# An antibody Fv against a Bacillota methyltransferase

The surface this antibody covers, on a methyltransferase from Bacillota, centers on a loop and the helix that follows it. Leucines lie among lysines and small polar residues there, with an acidic stretch of strand at the margin. Every structure below is a prediction, and every verdict on binding is drawn from those predictions, with no measurement behind it.

Target: MSNYVYILKCGDGSLYTGYTTDLKKRLKAHNDGIASKYTASHLPVKMVFSEECIDKSDALKKEYFIKTLTRENKIKLIQNKLSLQNLYDKYLLKNNEKRK

Starting Fv: VH: QVQLVQSGAEVKKPGASVKVSCKASGYNSTERYIHWVRQAPGQGLEWMGRINLKFGDIKYAPRLQDRVTMTRDTSTSTVYMELSSLRSEDTAVYYCARNELSPLGYWGQGTTVTVSS VL: DVVMTQSPLSLPVTLGQPASISCKSSQSLLFDDGDTYLNWFQQRPGQSPRRLIYWASTRASGVPDRFSGSGSGTDFTLKISRVEAEDVGVYYCMQELEFPFTFGQGTRLEIK

The two are predicted to dock like this:
């Protein structure tokens, strides 16, 4: 089973970050208005970023990480200017060190 | 413990292509990006791109994207870099390197590619 | 592309003395997380490069503690507290924040 983190660009230009196991099915559900209350009120939506993740836990943690980024850096991620994996690896290590 | 073993030296004529291999051993499943970096004689380092061994996603340096192709073979844990339409300025040592917490943590031994008429 | 500029390009150093290498980026390498995405590499004569420092100041495994990295934003420094004969080689900084990843032009360290 594949696990993906993704970003949608909504009709008003806002960005929505999510997780799915099926990118095409999820995009259709968003545009059908049945996936999220937020995207249903900001249609149409377009998938502008996706990345396959190791497992569900990895995808959910990366989803949360992307949500912490500024809009400017989300745009750089969409433009393939940033390495999500590199940035996430540092984020993960920093959080593990704080728990000690 | 990671080792990256590259294919042997190549001598090519201008206009030809070269394909260099890099075999990863001791590789764990969570750190699967392999990068290619080249170094012309007496010059600095140039990042060429990267490929994920597991998922196959690729990022090429824009300066080379029209001539470089990266592929992988997951069954042998090997990645390949092919550079086409070779010119004399492509004479360089070509290194593979892999992520270890950050990019380029471990490096292969290098593959010398000489392009001469 | 992010331009990385090293100085000096040539660095003669007396054995046992300190050495300092500067690296400047054309844009900030400080990210939203408060961390800095700058690496240092050493290439001894005839060898592959090896990573010394990552994330500006974290020493890689097996790297002697006489090597240290500092700086944030656009200005970075690699220091060697006491230069040894085995430290001869070329030192490169590299940014890993934005694609394409880019290196400085290198600093050749020599004993003299």
């Amino acid at each position: 089973m594949s696990n993906y983190v993704y970003i949608l660009k909504c009709g008003d230009g806002s960005l929505y970050t999510g997780y799915t196991t099926d990118l095409k099915k999820r995009l259709k559900a968003h545009n059908d208005g049945i996936a999220s209350k937020y995207t249903a009120s900001h249609l149409p939506v377009k998938m502008v970023f996706s990345e396959e993740c190791i497992d569900k836990s990895d995808a959910l943690k990366k989803e949360y990480f992307i949500k912490t980024l500024t809009r400017e850096n989300k745009i750089k991620l969409i433009q393939n200017k940033l390495s999500l994996q590199n940035l996430y690896d540092k984020y993960l290590l920093k959080n593990n060190e704080k728990r000690k | 413990q990671v080792q990256l073993v590259q294919s042997g030296a190549e001598v090519k004529k201008p206009g030809a292509s070269v394909k260099v291999s890099c075999k990863a051993s001791g590789y764990n499943s969570t750190e699967r990006y392999i990068h290619w970096v080249r170094q012309a004689p007496g010059q600095g380092l140039e990042w060429m791109g990267r490929i994920n061994l597991k998922f196959g996603d690729i990022k090429y340096a824009p300066r080379l994207q029209d001539r470089v192709t990266m592929t992988r073979d997951t069954s042998t844990s090997t990645v390949y870099m092919e550079l086409s339409s070779l010119r004399s300025e492509d004479t360089a040592v070509y290194y593979c390197a892999r992520n270890e917490l950050s990019p380029l943590g471990y490096w292969g031994q290098g593959t010398t590619v000489t392009v001469s008429s | 592309d992010v331009v990385m500029t090293q100085s000096p390009l040539s660095l003669p150093v007396t054995l046992g003395q300190p050495a300092s290498i500067s690296c400047k980026s054309s844009q900030s390498l400080l990210f939203d997380d408060g961390d800095t995405y700058l690496n240092w590499f050493q290439q001894r004569p005839g060898q592959s490069p090896r990573r010394l420092i990552y994330w500006a100041s974290t020493r890689a495994s097996g790297v002697p503690d006489r090597f240290s990295g500092s700086g944030s934003g656009t200005d970075f420094t690699l220091k060697i507290s006491r230069v040894e004969a085995e430290d001869v080689g070329v030192y490169y900084c590299m940014q890993e924040l934005e694609f394409p990843f880019t290196f400085g032009q290198g600093t050749r360290l020599e004993i003299k």

Binder residues are marked heavy or light and numbered sequentially along each chain; unmarked residues are the target's. Each round mutates the incumbent, the best design so far, and is judged against it.

## The light-chain loops

Round 1 makes light F101Y, which is predicted to bind more tightly. The phenylalanine, in CDR-L3, only grazes N86, and the tyrosine grazes S83 as well. Nearby, light E96 gains a backbone hydrogen bond to N86, so the benefit may come indirectly, from how the loop settles. This variant becomes the incumbent.

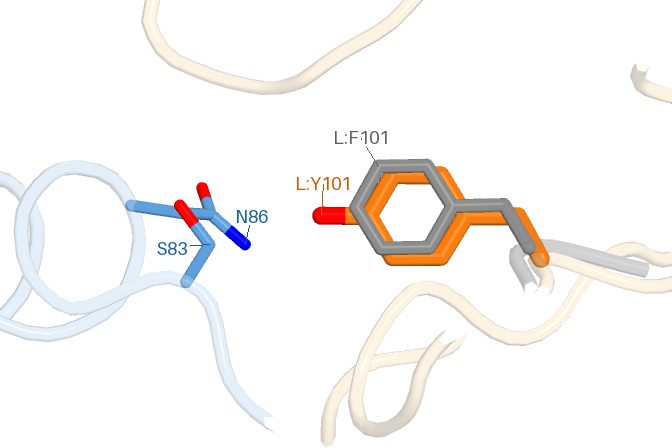
Light F101Y beside S83 and N86, with the old side chain gray, the new one orange and target residues blue. In every panel, a dashed line is a polar contact in that particular model; some don't hold up in repeat predictions, and the text doesn't count them.

Round 2, light D32L/E96L/L97I, is far less likely to bind, by the model. In the incumbent, light D32 hydrogen-bonds to T70 and N73, the light E96 backbone bonds to N86, and light L97 rests against L82. Leucine cannot supply aspartate's hydrogen bonds, and isoleucine branches closer to the backbone, but the variant cannot be placed reliably and the cause stays open.

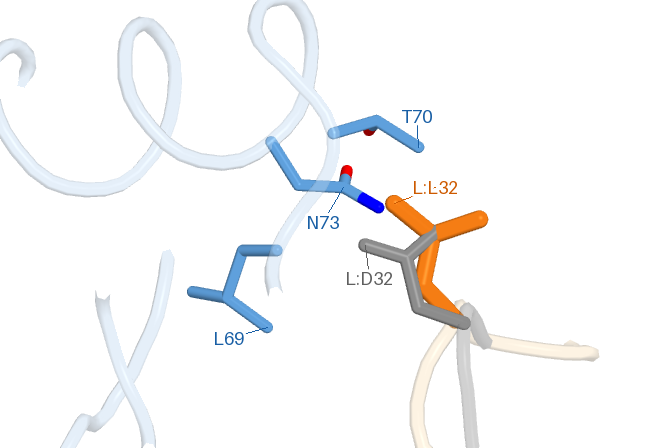
Light D32L near L69, T70 and N73, with the variant laid onto the incumbent's pose.

In round 3, light F31R/Y37A/E96L is predicted to destabilize the complex severely. Light F31 had covered L69, N73, L82 and L87, while light Y37 lay against L87 and K90. No dependable pose remains. Putting a charge on a leucine patch and removing the neighboring ring plausibly spoils the packing, though light E96L, shared with round 2, could also contribute.

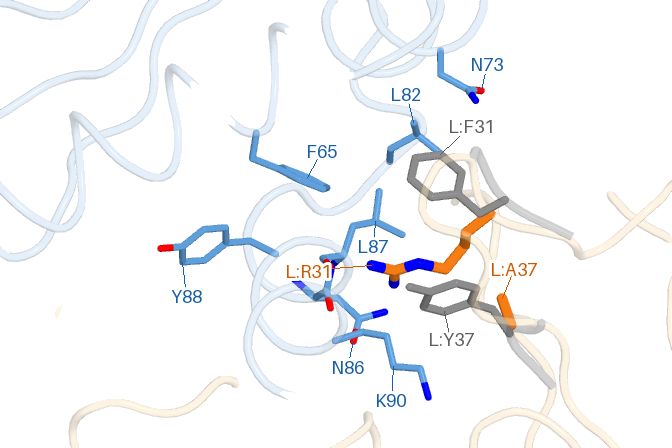
Light F31R/Y37A laid onto the incumbent's pose, among target residues including N73, L82, L87 and K90.

## The heavy chain along the target helix

Round 4 introduces heavy R50Y, and the mutation is computed to be favorable. Tyrosine keeps arginine's hydrogen bond to S83 and adds packing against N86, perhaps because a flat, hydroxyl-tipped ring suits this uncharged polar spot. The pose shifts: heavy Y33 trades packing on Q85 for packing and a hydrogen bond with D89, and heavy D57 meets Q85. Heavy F55 leaves E52, and heavy P103 leaves N86. The tyrosine is carried forward.

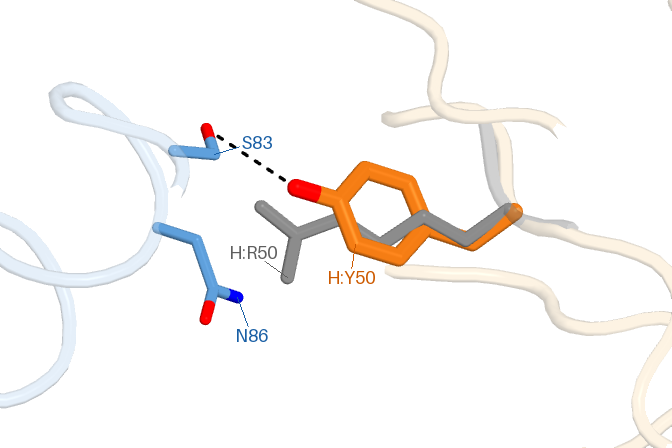
Heavy R50Y with S83 and N86, the old binder laid onto the new pose.

Round 5 combines heavy Y33N/Y50Q with light F31T and is predicted to bind far more weakly. Heavy Y33 had engaged Q85, N86 and D89, heavy Y50 had engaged S83 and N86, and light F31 had lain against N73 and L87. With smaller polar side chains in their place, the model finds no convincing arrangement. Lost aromatic surface is a likely reason, though no single ring is isolated.

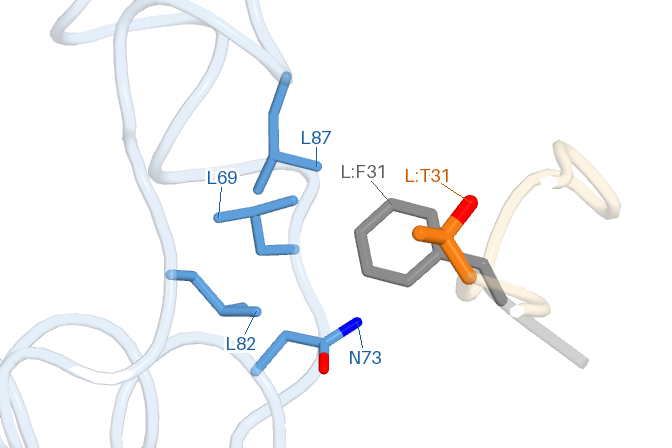
Light F31T with L69, N73, L82 and L87.

Heavy N52H/D57S/L101P, in round 6, is computed to be strongly unfavorable. Heavy N52 had brushed D89 and heavy D57 had leaned on Q85; neither replacement keeps a lasting contact. Proline still meets L93, as the leucine did, but may constrain the CDR-H3 backbone. Elsewhere, K94 loses its salt bridge with light D33 and hydrogen bond with light Y37, gaining a bond to the light D33 backbone. The disturbance thus seems to span both chains.

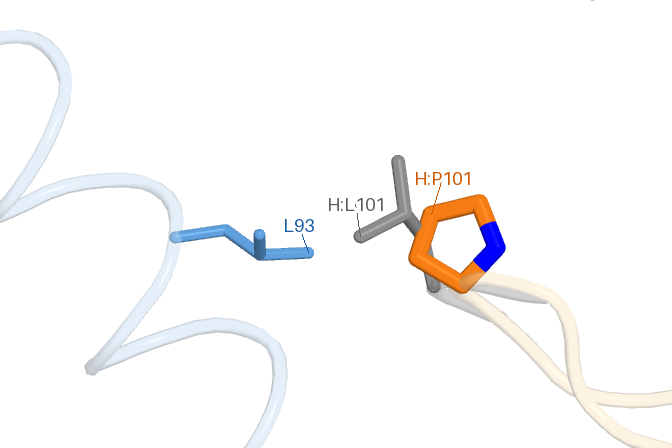
Heavy L101P beside L93, the old binder laid onto the new pose.

## The target's lysines and central loop

Round 7 tries light G34D, and predicted binding is about unchanged. Glycine had no lasting contact, whereas aspartate forms a salt bridge with K94. The pose also moves, taking heavy Y33 from D89 toward Q85 and bringing heavy F55 against E52 and C53. Gains and losses may cancel, and the incumbent stays.

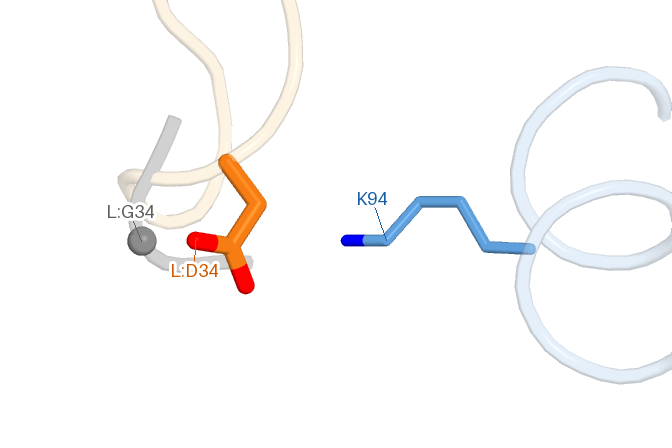
Light G34D beside K94.

With light F99T in round 8, the design is predicted to bind more weakly. The backbone hydrogen bond with K81 survives, but threonine loses the ring's packing across K81, L82 and S83. Other contacts rearrange too, yet the simplest reading is that this loop needs a broad side chain over it as well as backbone pairing.

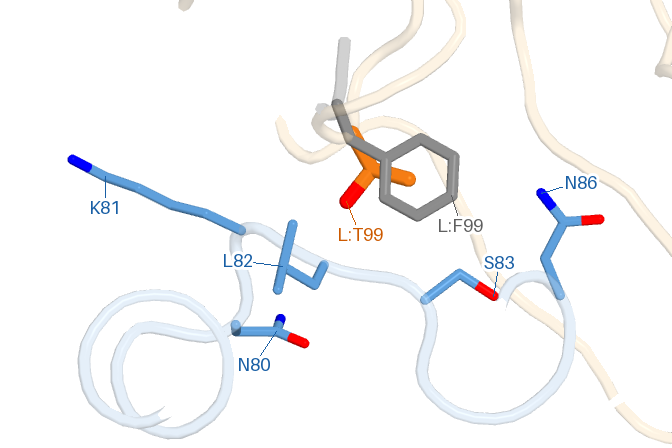
Light F99T with N80, K81, L82, S83 and N86.

Round 9 joins heavy F55V to light E98W/Y101F, a set predicted to stabilize the complex. Heavy V55 contacts E52 and I54, where phenylalanine had contacted I54 and Q85. Light E98 had rested on K81; tryptophan instead lies against K76 and L82, a reasonable match because lysine's hydrocarbon stem and leucine both offer nonpolar surface. Light F101, reversing round 1, sits against S83, where tyrosine had only skimmed N86 and K90.

The pose shifts as well, drawing heavy R32 and heavy K54 onto I54 and moving heavy Y33 off D89 to pack with Q85. No one mutation can take the credit, and all three pass into the new incumbent.

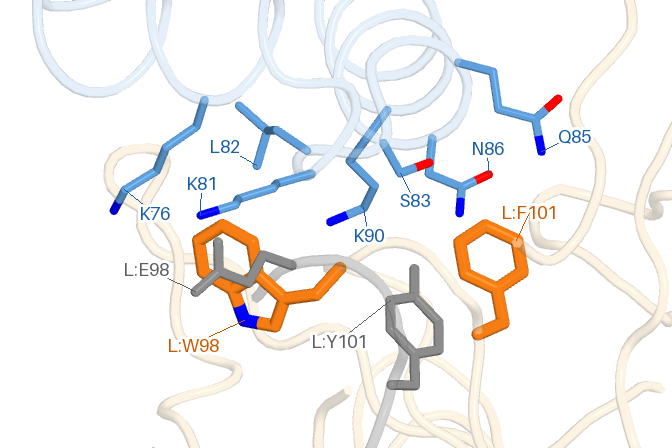
Light E98W/Y101F among target residues including K76, K81, L82, S83 and N86.

Round 10 repeats light G34D on this background, and it is computed to be roughly neutral. Aspartate again reaches K94 where glycine held nothing, while the light D32 bond to N73 and the heavy R32 contacts with I54 and D89 disappear. Surface salt bridges often yield little because water already satisfies both charges, which may apply here. Glycine is retained.

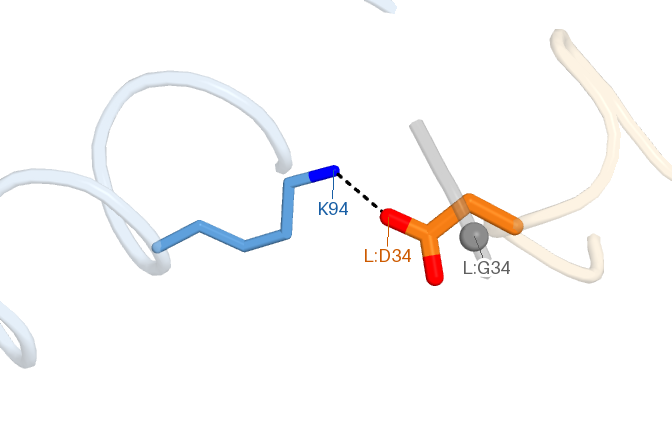
Light G34D and the target's K94.

## The leucine patch and its polar neighbors

Light D32H, in round 11, leaves the design about as likely to bind, by the model. Aspartate's hydrogen bond to N73 gives way to glancing histidine contacts with T68, L69, T70 and N73. That bond therefore looks dispensable in this design. The histidine is not adopted.

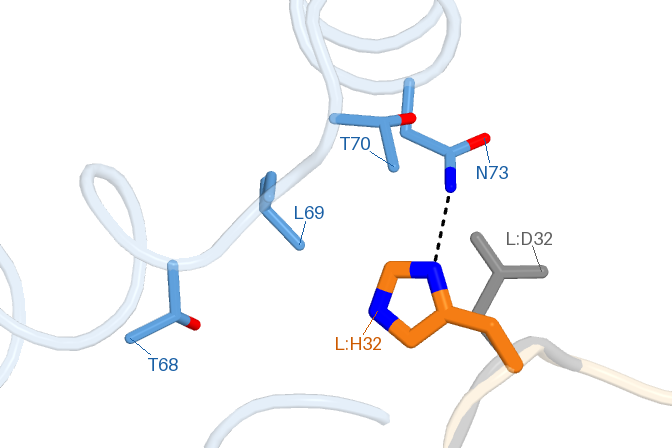
Light D32H with T68, L69, T70 and N73.

Round 12 makes light F31D/D32T/Y37F and is predicted to bind much more weakly. Light F37 preserves the tyrosine's packing with N86, L87 and K90. Light T32 loses the N73 bond and just reaches T70, while light D31 keeps L87 but gives up L69, N73 and L82. Since round 11 tolerates losing that bond, suspicion falls mainly on replacing a ring with a short, charged group among leucines, though this is not tested alone.

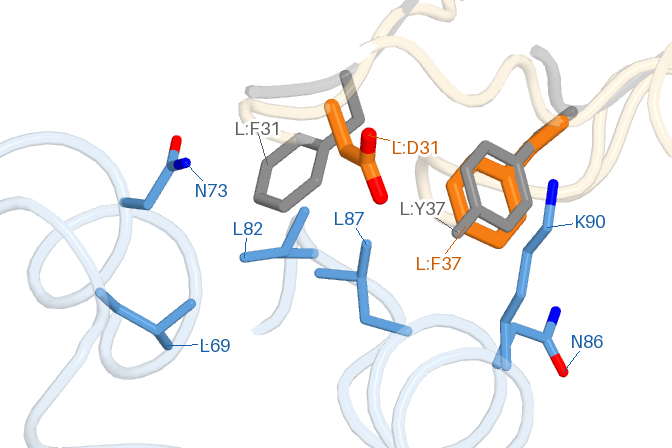
Light F31D/Y37F with L69, N73, L82, N86, L87 and K90.

In round 13, light D35N/L97V/F99N is computed to be highly unfavorable. Light D35 had formed salt bridges with K90 and K94, light L97 had nestled against L82 and L87, and light F99 had spanned N80 through S83. The variant has no trustworthy placement. Removing the charge while shrinking both hydrophobic side chains probably costs too much, consistent with round 8.

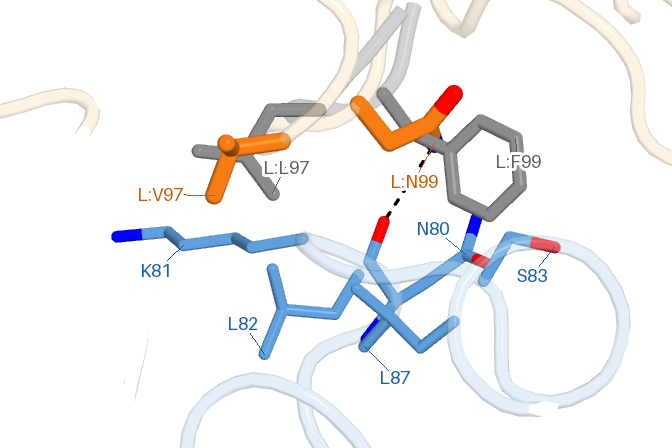
Light L97V/F99N with N80, K81, L82, S83 and L87.

Round 14 pairs heavy Y50R with light F31K/F101Y, and by the model it is far less likely to bind. Heavy Y50 had contacted Q85, light F101 had contacted S83, and light F31 had covered the leucine patch; the variant's pose is too uncertain to read. Heavy R50 and light Y101 coexist in the round 1 incumbent, which points toward the lysine as the main problem, although the background has since changed.

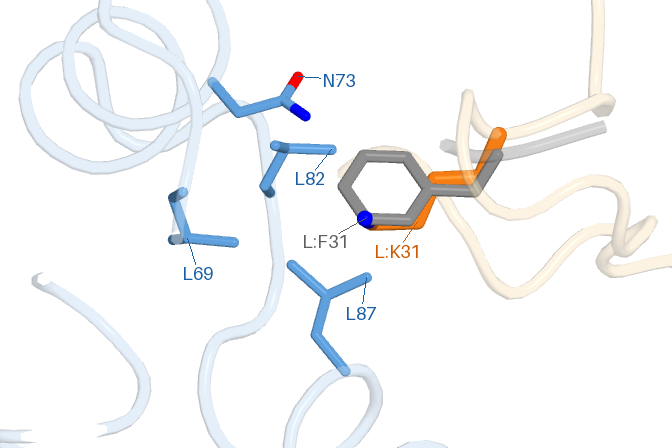
Light F31K with L69, N73, L82 and L87.

Round 15, heavy N99H, is predicted to destabilize the complex. The CDR-H3 asparagine only brushes Q85 and D89, whereas histidine presses against N86 and hydrogen-bonds to D89. These added contacts do not explain the result, and the asparagine stays.

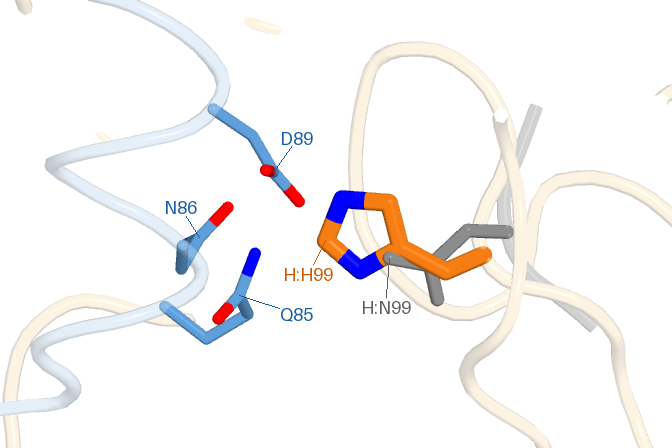
Heavy N99H with Q85, N86 and D89.

## The whole interface

The best design overall is the round 9 incumbent, which differs from the start by heavy R50Y/F55V and light E98W. It is predicted to bind far more tightly than the start, and its interface is modelled with confidence.

Final Fv: VH: QVQLVQSGAEVKKPGASVKVSCKASGYNSTERYIHWVRQAPGQGLEWMGYINLKVGDIKYAPRLQDRVTMTRDTSTSTVYMELSSLRSEDTAVYYCARNELSPLGYWGQGTTVTVSS VL: DVVMTQSPLSLPVTLGQPASISCKSSQSLLFDDGDTYLNWFQQRPGQSPRRLIYWASTRASGVPDRFSGSGSGTDFTLKISRVEAEDVGVYYCMQELWFPFTFGQGTRLEIK

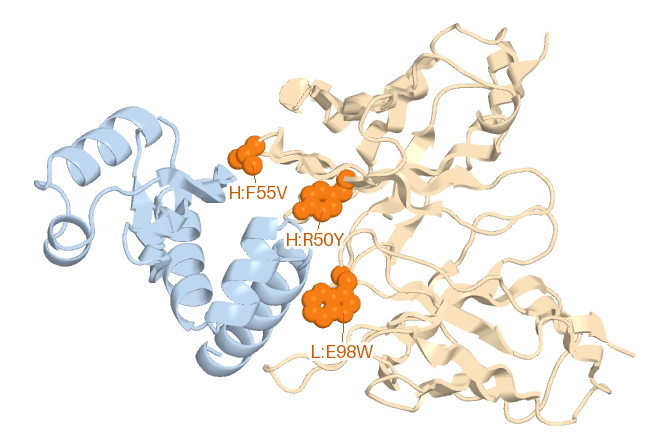
The final complex, with the target pale blue, the binder pale orange and side chains that differ from the start as orange spheres.

The predictions favor large hydrophobic side chains around the target's L82 and L87: aromatic rings at light 31, 37, 98 and 99, and leucine at light 97, with the CDR-L3 backbone paired to K81 and S83. The evidence is most direct for light F99. Every variant lacking light F31 fares far worse, but each carries other mutations too.

Around that center, they favor tyrosine over arginine at heavy 50. The best design also has heavy Y33 against Q85, heavy V55 against I54, light W55 against K90 and L93, and acidic light D35 facing K90 and K94, though none is tested alone. Light 32 tolerates histidine and light 34 aspartate, without predicted gain. What the predictions disfavor is charged or small polar residues over the leucines and central loop, and histidine at heavy 99, despite the contacts it adds.